Mutations of a nanobody against the regulatory protein SphR

A methionine on one helix of the target, SphR, an alkaline phosphatase synthesis transcriptional regulatory protein, lay within reach of both CDR1 and CDR2 of the starting nanobody. Around it were a proline, aromatic rings, charged side chains and the N-terminal strand. All structures and binding effects described here were computed, and none was measured in a laboratory.

Target sequence: MAIRDGKTVDLTAKEYDLIELLMRNPRRVYSRENLMNVVWGYAYAGDYRTVDVHIRRLREKLEKNPAEPEYIMTKWGVGYYFKG

Starting nanobody: EVQLVESGGGLVQPGGSLRLSCTTSTSLLSFNLMGWYRQAPGKQRELVASIARKGLLFYADSMKGRFTISRDNARNTVFLEMNNLTTEDTAVYYCNAAAEDEDGDGLDYWGQGTQVTVSS

Here is the predicted structure of the unmutated complex.
């Protein structure tokens, strides 16, 4: 459960698992492949764009301005991390 | 050097409450993120609650709204209020702070932990 500006933010199971992984190791950069394997599992045959979609949804829910994130960051060419 | 000192752990009966404190040697606002983690015997360390520099709060779903993270920036202290405790909450509770060094590289600081034991 996340709270932004005193309001509860509803997360799906995958959104929760994704942000919890990132927050557990702040500033550690996870590749899209790594995130997919850990969160969706090694047997998942989906497109790595699934990771990008969930990051976008998390930013929409958690960032004050999703276009200029302060928490959920991209390291271009590498992956995603939680900055805080 | 940055230090985190936890206090407030102890033995409590099921249904009871405890308030954990984590006092830091530097301003809380120098950290990007602070939080509480716990580790029960034989289990992985898990996130309990976090508070970001700008006030975003995050709680693990397993806490079911029983826990509250807060801070007092004037006293460099982060709190965890734990209510309606059960034996499944028995663990060592750790304070964590994430920051950047002067080169922008990420740094993690951990306290030594404080034991919480819930037993009838």
């Amino acid at each position: 459960m996340a709270i932004r500006d005193g309001k509860t933010v509803d997360l799906t199971a995958k959104e929760y698992d994704l942000i919890e992984l990132l927050m557990r190791n702040p500033r550690r950069v996870y590749s899209r492949e790594n995130l997919m394997n850990v969160v969706w599992g090694y047997a998942y045959a989906g497109d790595y764009r699934t990771v990008d979609v969930h990051i976008r949804r998390l930013r929409e829910k958690l960032e004050k301005n999703p276009a200029e994130p302060e928490y959920i960051m991209t390291k271009w060419g590498v992956g995603y991390y939680f900055k805080g | 050097e940055v230090q985190l000192v936890e206090s407030g752990g102890g033995l409590v009966q099921p249904g009871g409450s405890l308030r954990l404190s984590c006092t830091t040697s530097t301003s809380l606002l120098s950290f990007n993120l602070m939080g509480w983690y716990r580790q029960a015997p034989g289990k992985q360390r898990e996130l309990v609650a976090s508070i970001a520099r700008k006030g975003l709060l995050f709680y693990a779903d397993s806490m079911k709204g029983r826990f509250t993270i807060s801070r007092d920036n004037a006293r460099n202290t982060v709190f965890l209020e734990m209510n309606n405790l059960t034996t499944e909450d028995t663990a060592v509770y750790y304070c964590n702070a994430a920051a950047e060094d002067e080169d922008g590289d990420g740094l993690d600081y951990w306290g030594q932990g404080t034991q919480v034991t819930v037993s009838s």

Numbering runs sequentially along each chain, without an antibody scheme. Every mutation was in the nanobody, and each design was built from and compared with the best so far, called the reference.

1. Leu33Arg + Tyr59Trp ranked lower than the start. Leu33 in CDR1 had rested on target Met23, Pro26 and Phe82, while Tyr59 in CDR2 lay against target Met1 and Ile3. No reliable pose emerged. A charge on that nonpolar patch was a plausible cause, though the larger ring could also have contributed.

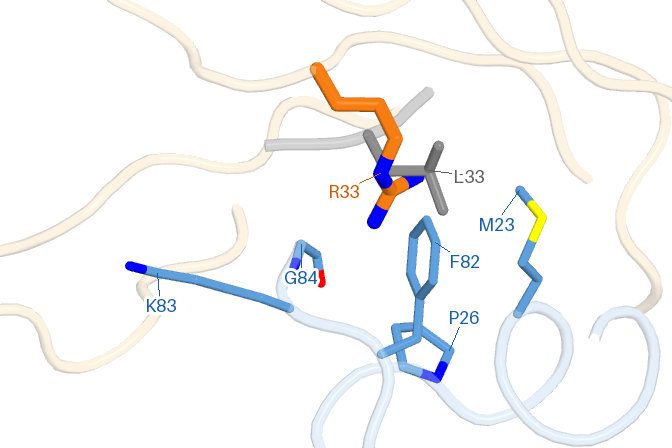
Leu33Arg near target Met23, Pro26 and Phe82, with the old side chain gray, the new one orange and target residues blue. Only one of the repeated predictions is pictured each time, with dashes for its possible hydrogen bonds; the text goes by what most predictions agree on, which may be fewer bonds.

2. Asn32Trp + Leu56Ala was predicted to weaken binding, and its placement was uncertain. Asn32 in CDR1 had hydrogen-bonded to the backbone of target Lys83, and Leu56 in CDR2 had touched target Arg4, Leu62 and Tyr71. Alanine probably left that surface poorly covered, while tryptophan replaced a small amide with a bulky ring.

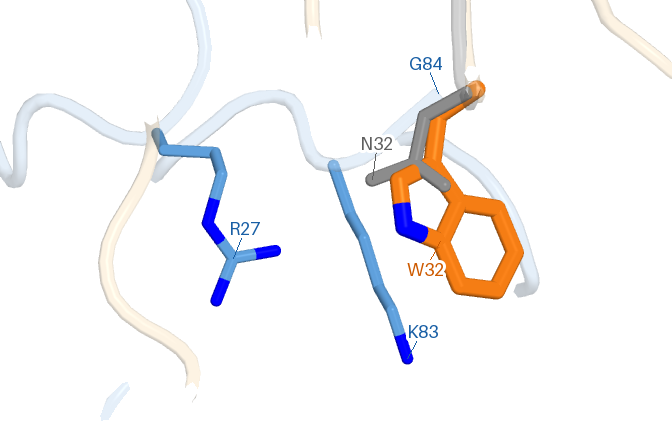
Asn32Trp, overlaid on the earlier pose, with target Arg27, Lys83 and Gly84.

3. Leu56Tyr + Tyr59Phe ranked level with the reference. The nanobody bound in a different pose, with Tyr56 meeting target Lys7, Val9 and Leu62 and hydrogen-bonding to the Leu62 backbone. Phe59 left target Met1 and Ile3 for Thr8. The tie therefore said little about either ring's fit in the original arrangement.

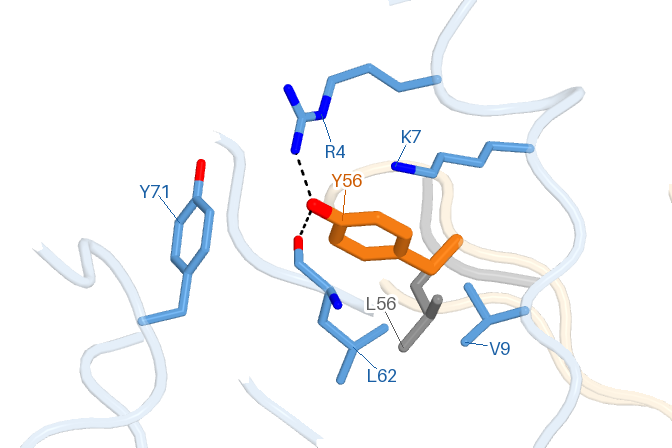
Leu56Tyr, with the old binder overlaid on the new pose, near target Arg4, Lys7, Val9, Leu62 and Tyr71.

4. Tyr59Ser + Ala99Trp left predicted affinity about unchanged. Ser59 lost the ring's packing but kept the backbone hydrogen bond to target Met1, which required no particular side chain. In CDR3, Trp99 only grazed target Arg27, as alanine had, and nanobody Asp108 gained a salt bridge to that arginine.

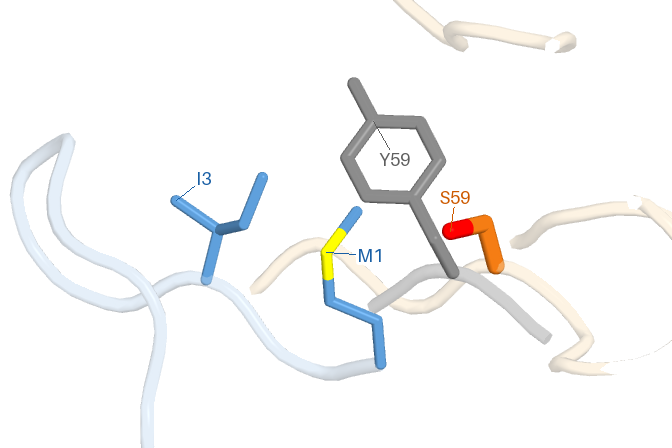
Tyr59Ser beside target Met1 and Ile3.

5. Ser50Ala + Ala99Trp was computed to be unfavorable. Ser50 in CDR2 had scarcely reached target Met23, and the variant could not be placed with confidence. The earlier tolerance of Trp99 cast suspicion on Ala50, but such marginal contacts did not explain the loss.

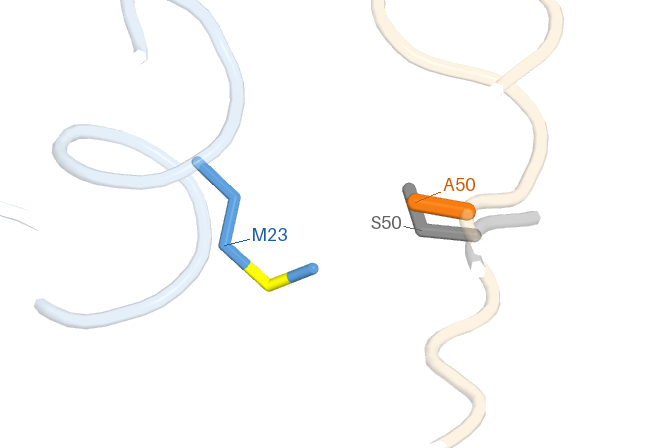
Ser50Ala near target Met23.

6. Leu56Ile + Leu57Gly was predicted to destabilize the complex, and no dependable pose was found. Leu57 in CDR2 had paired with target Ile3 through the backbone and packed against it. Glycine may have loosened this pairing, while isoleucine's branching may have fitted target Leu62 and Tyr71 less well.

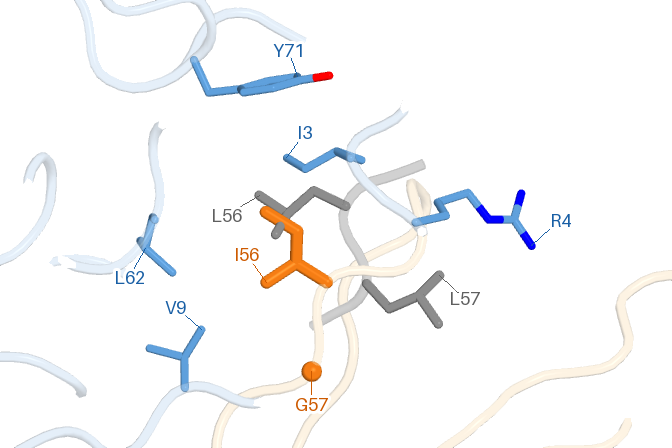
Leu56Ile and Leu57Gly with target Ile3, Arg4, Val9, Leu62 and Tyr71.

7. Leu33Phe + Ser50Thr ranked lower. Both mutations added bulk near target Met23, which Leu33 had already covered and Ser50 had only brushed. Crowding by the rigid ring was possible, but the binding mode was too uncertain to show it.

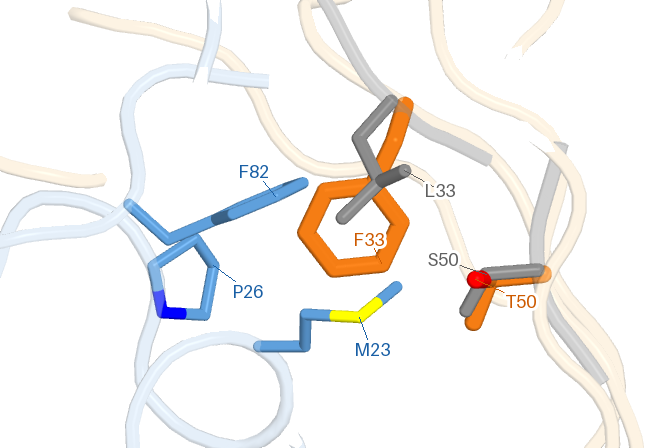
Leu33Phe and Ser50Thr with target Met23, Pro26 and Phe82.

8. Leu33Phe + Lys54Tyr was expected to reduce affinity, with the pose again unresolved. Tyrosine could not reproduce the salt bridge from Lys54 in CDR2 to target Glu70. Another decline with Phe33 suggested that the ring suited the Met23 patch poorly, although it was never tested alone.

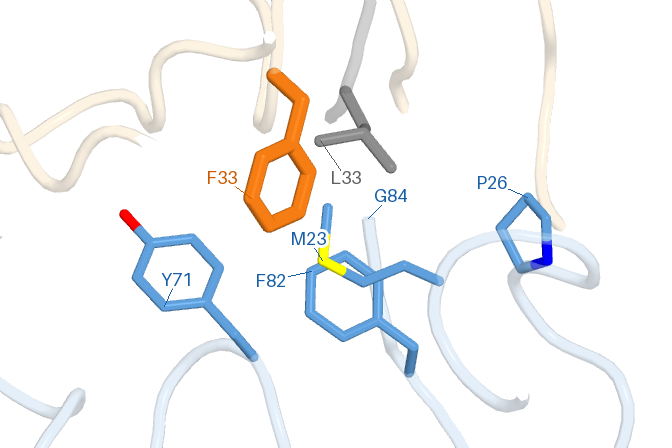
Leu33Phe among target Met23, Pro26, Tyr71, Phe82 and Gly84.

9. Lys54His + Glu100Asp was computed to be unfavorable and gave no credible pose. Lys54 had formed a salt bridge with target Glu70, and Glu100 in CDR3 another with target Arg27. Both replacements were shorter, and histidine is mostly neutral, so either pairing could have suffered.

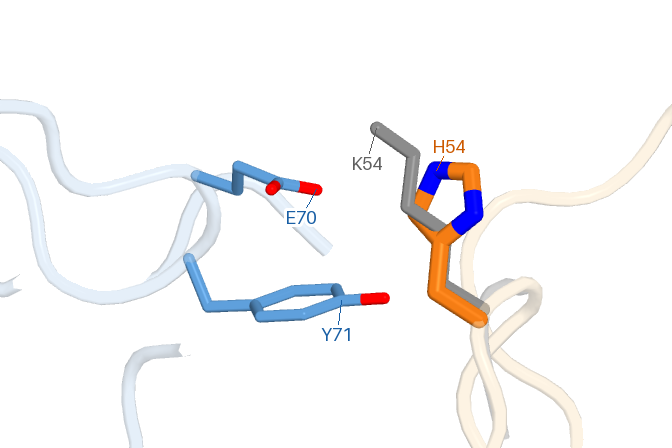
Lys54His beside target Glu70 and Tyr71.

10. Asn32Asp + Ala99Gly was predicted to strengthen binding greatly and became the reference. Asp32 traded target Lys83 for Pro26 and Arg27, forming a salt bridge with the arginine and a hydrogen bond to the Gly84 backbone. Gly99 barely reached target Pro26, so any benefit from it was probably indirect, perhaps through loop flexibility. Nanobody Lys54 lost its Glu70 salt bridge, while its backbone gained a hydrogen bond to target Tyr71. Neither mutation could be credited alone.

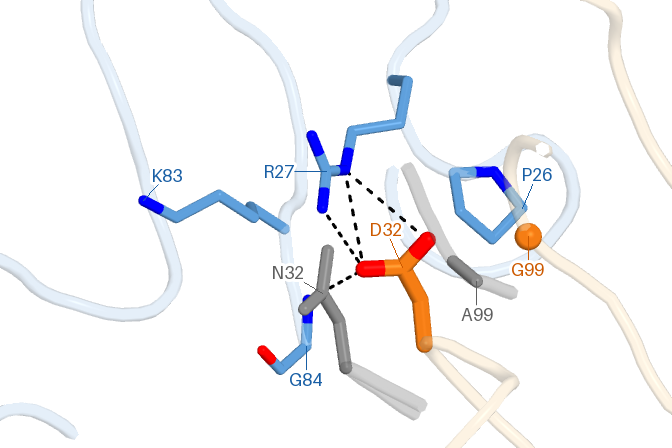
Asn32Asp and Ala99Gly with target Pro26, Arg27, Lys83 and Gly84.

11. Ser30Arg + Leu57Ile made no appreciable difference to predicted binding. Position 30 in CDR1 had no lasting target contact with either side chain. Ile57, similar to leucine in size and character, preserved both the packing and the backbone bond with target Ile3.

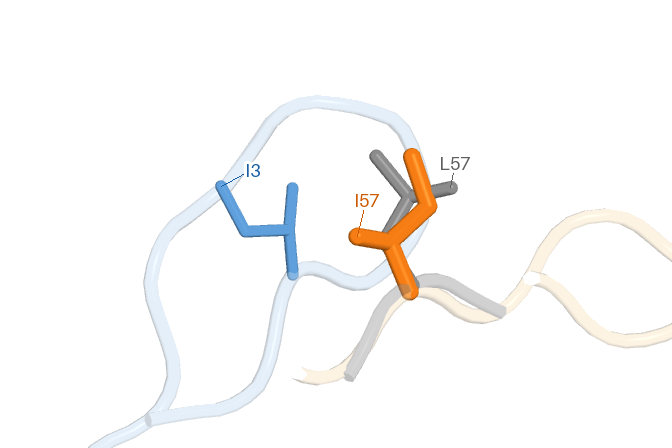
Leu57Ile against target Ile3.

12. Asp32Asn + Leu33Thr was expected to enhance affinity and was carried forward. The restored Asn32 gave up the salt bridge but stayed against target Pro26 and Arg27 and regained the Lys83 backbone bond. Thr33 touched target Pro26 and Phe82, where leucine had last touched Met23 and Phe82. Nanobody Ala52 and Leu56 now also reached Phe82, suggesting that the smaller threonine let CDR2 settle closer.

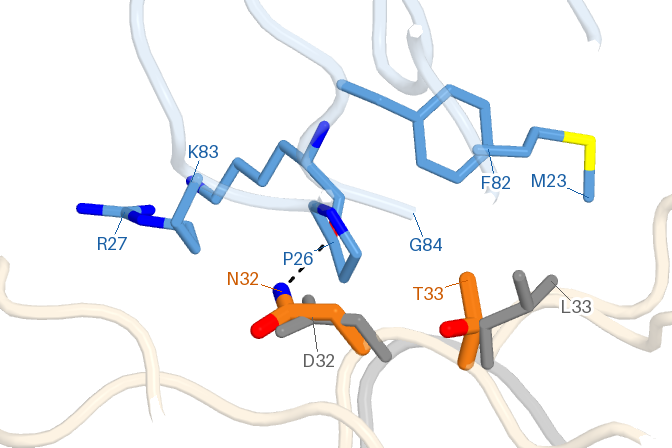
Asp32Asn and Leu33Thr with target Met23, Pro26, Arg27, Phe82, Lys83 and Gly84.

13. Arg53Lys + Tyr59Asp was predicted to weaken binding. Position 53 in CDR2 lost only a faint contact with target Gly84. Asp59 kept the backbone bond to target Met1 but shed the packing on Met1 and Ile3. Serine had done likewise without evident cost, so a charge beside these nonpolar residues was the likelier liability.

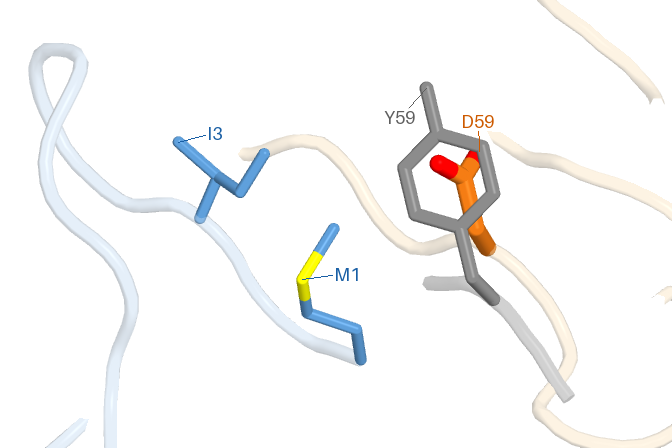
Tyr59Asp beside target Met1 and Ile3.

14. Glu100Asp alone was computed to be neutral. By now Glu100 had no persistent contact with the target, and aspartate made none either. The shorter acid apparently mattered little with the Arg27 salt bridge already gone.

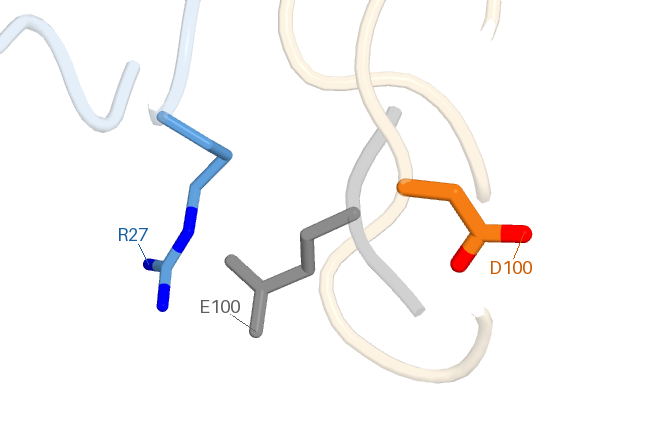
Glu100Asp and target Arg27.

15. Ser50Met was predicted to stabilize the complex and became the reference. Where serine had hardly touched target Met23, methionine packed against Met23 and Arg24, and its long, flexible side chain probably filled space left empty along the helix. Nanobody Thr33 moved from target Phe82 to Met23, and framework Leu47 met target Glu20. This gain was attributable to a single mutation.

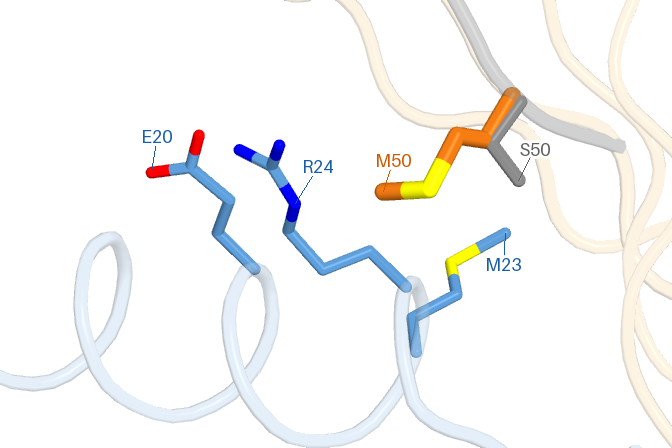
Ser50Met with target Glu20, Met23 and Arg24.

16. Leu56Tyr + Leu57Val ranked far lower, with no trustworthy pose. Leu56 had been nestled among target Arg4, Leu62, Tyr71 and Phe82, and Leu57 against Ile3. Tyrosine was perhaps too large for this niche, consistent with its earlier tolerance only in another pose, although valine's share was unknown.

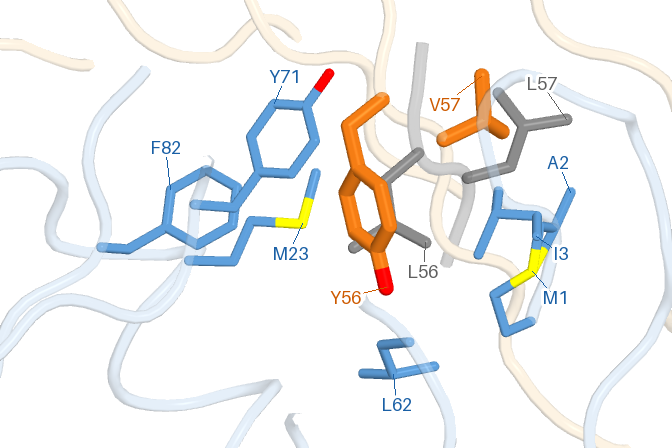
Leu56Tyr and Leu57Val near target Ile3, Leu62, Tyr71 and Phe82.

17. Phe58Leu + Tyr59Met left expected affinity much the same. Leu58 in CDR2 retained phenylalanine's contacts with target Tyr16, Ile19, Glu20 and Met23 and added Ala2. Met59 kept its packing and backbone bond with target Met1 but lost Ile3. Aliphatic side chains thus seemed adequate at both positions.

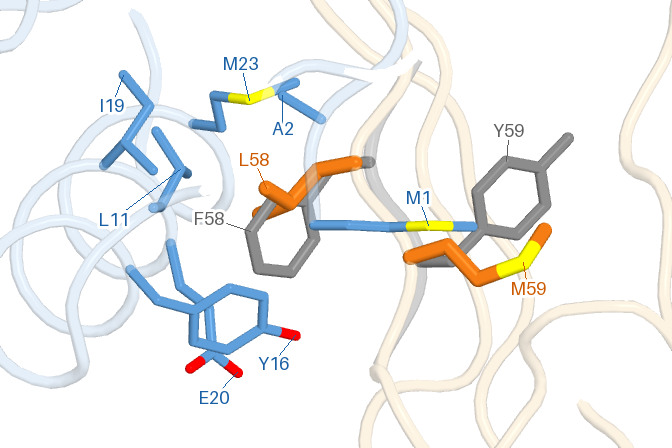
Phe58Leu and Tyr59Met near target Met1, Ala2, Tyr16, Ile19, Glu20 and Met23.

18. Ala52Trp + Phe58Tyr was computed to be strongly unfavorable and yielded no convincing pose. Ala52 in CDR2 had already touched target Tyr71 and Phe82, probably leaving little room for an indole. Tyr58 added a hydroxyl at a largely nonpolar contact with target Tyr16, Ile19 and Met23. Either could have been responsible.

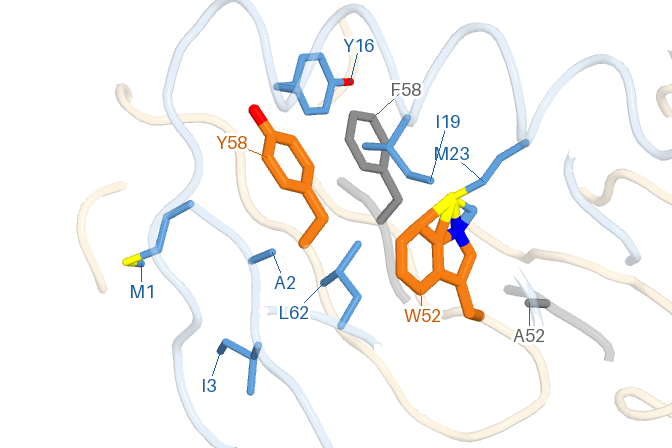
Phe58Tyr and Ala52Trp near target Tyr16, Ile19, Met23 and Leu62.

19. Thr33Tyr + Leu57Tyr was expected to reduce affinity sharply. Thr33 had touched target Met23 and hydrogen-bonded to its backbone, whereas Tyr33 lay on Pro26, Phe82 and Gly84 in a shifted pose. Tyr57 kept the backbone bond to target Ile3 but not the packing. Nanobody Asn32 lost its hold on target Pro26, Arg27 and Lys83, suggesting that the added bulk had displaced CDR1.

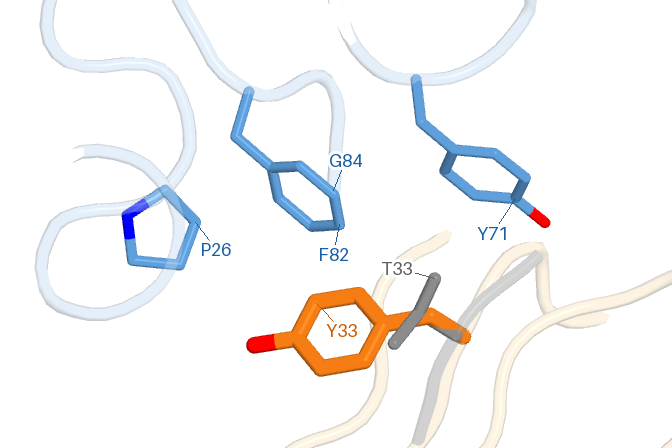
Thr33Tyr, with the old binder overlaid on the new pose, near target Pro26, Tyr71, Phe82 and Gly84.

The best was design 15, carrying Leu33Thr + Ser50Met + Ala99Gly relative to the start. It ranked far higher than the starting nanobody, and its interface was predicted with confidence.

Final nanobody: EVQLVESGGGLVQPGGSLRLSCTTSTSLLSFNTMGWYRQAPGKQRELVAMIARKGLLFYADSMKGRFTISRDNARNTVFLEMNNLTTEDTAVYYCNAAGEDEDGDGLDYWGQGTQVTVSS

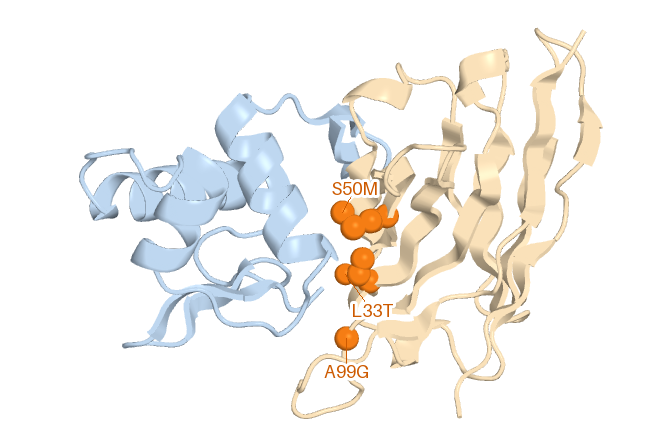
The final complex, with the target pale blue, the nanobody pale orange and side chains that differ from the start as orange spheres.

The predictions favored nonpolar cover for the target helix around Met23, supplied by methionine at nanobody position 50 and phenylalanine or leucine at 58. They favored compact Thr33 beside target Met23 and Pro26, small Ala52 and Leu56 against target Tyr71 and Phe82, and Asn32 or Asp32 near target Arg27 and the C-terminus. Positions 57 and 59 paired with the target's N-terminal strand through their backbones, with leucine or isoleucine suiting 57 and several uncharged residues tolerated at 59. Gly99 accompanied the largest gain despite making little contact. Lys54 was best retained, although its salt bridge, like those of positions 32 and 100, proved dispensable in the models. The changes to avoid, all inferred from paired mutations, were large rings at 32, 33, 52, 56 and 57, trimming of 56 or 57, and charges at 33 or 59.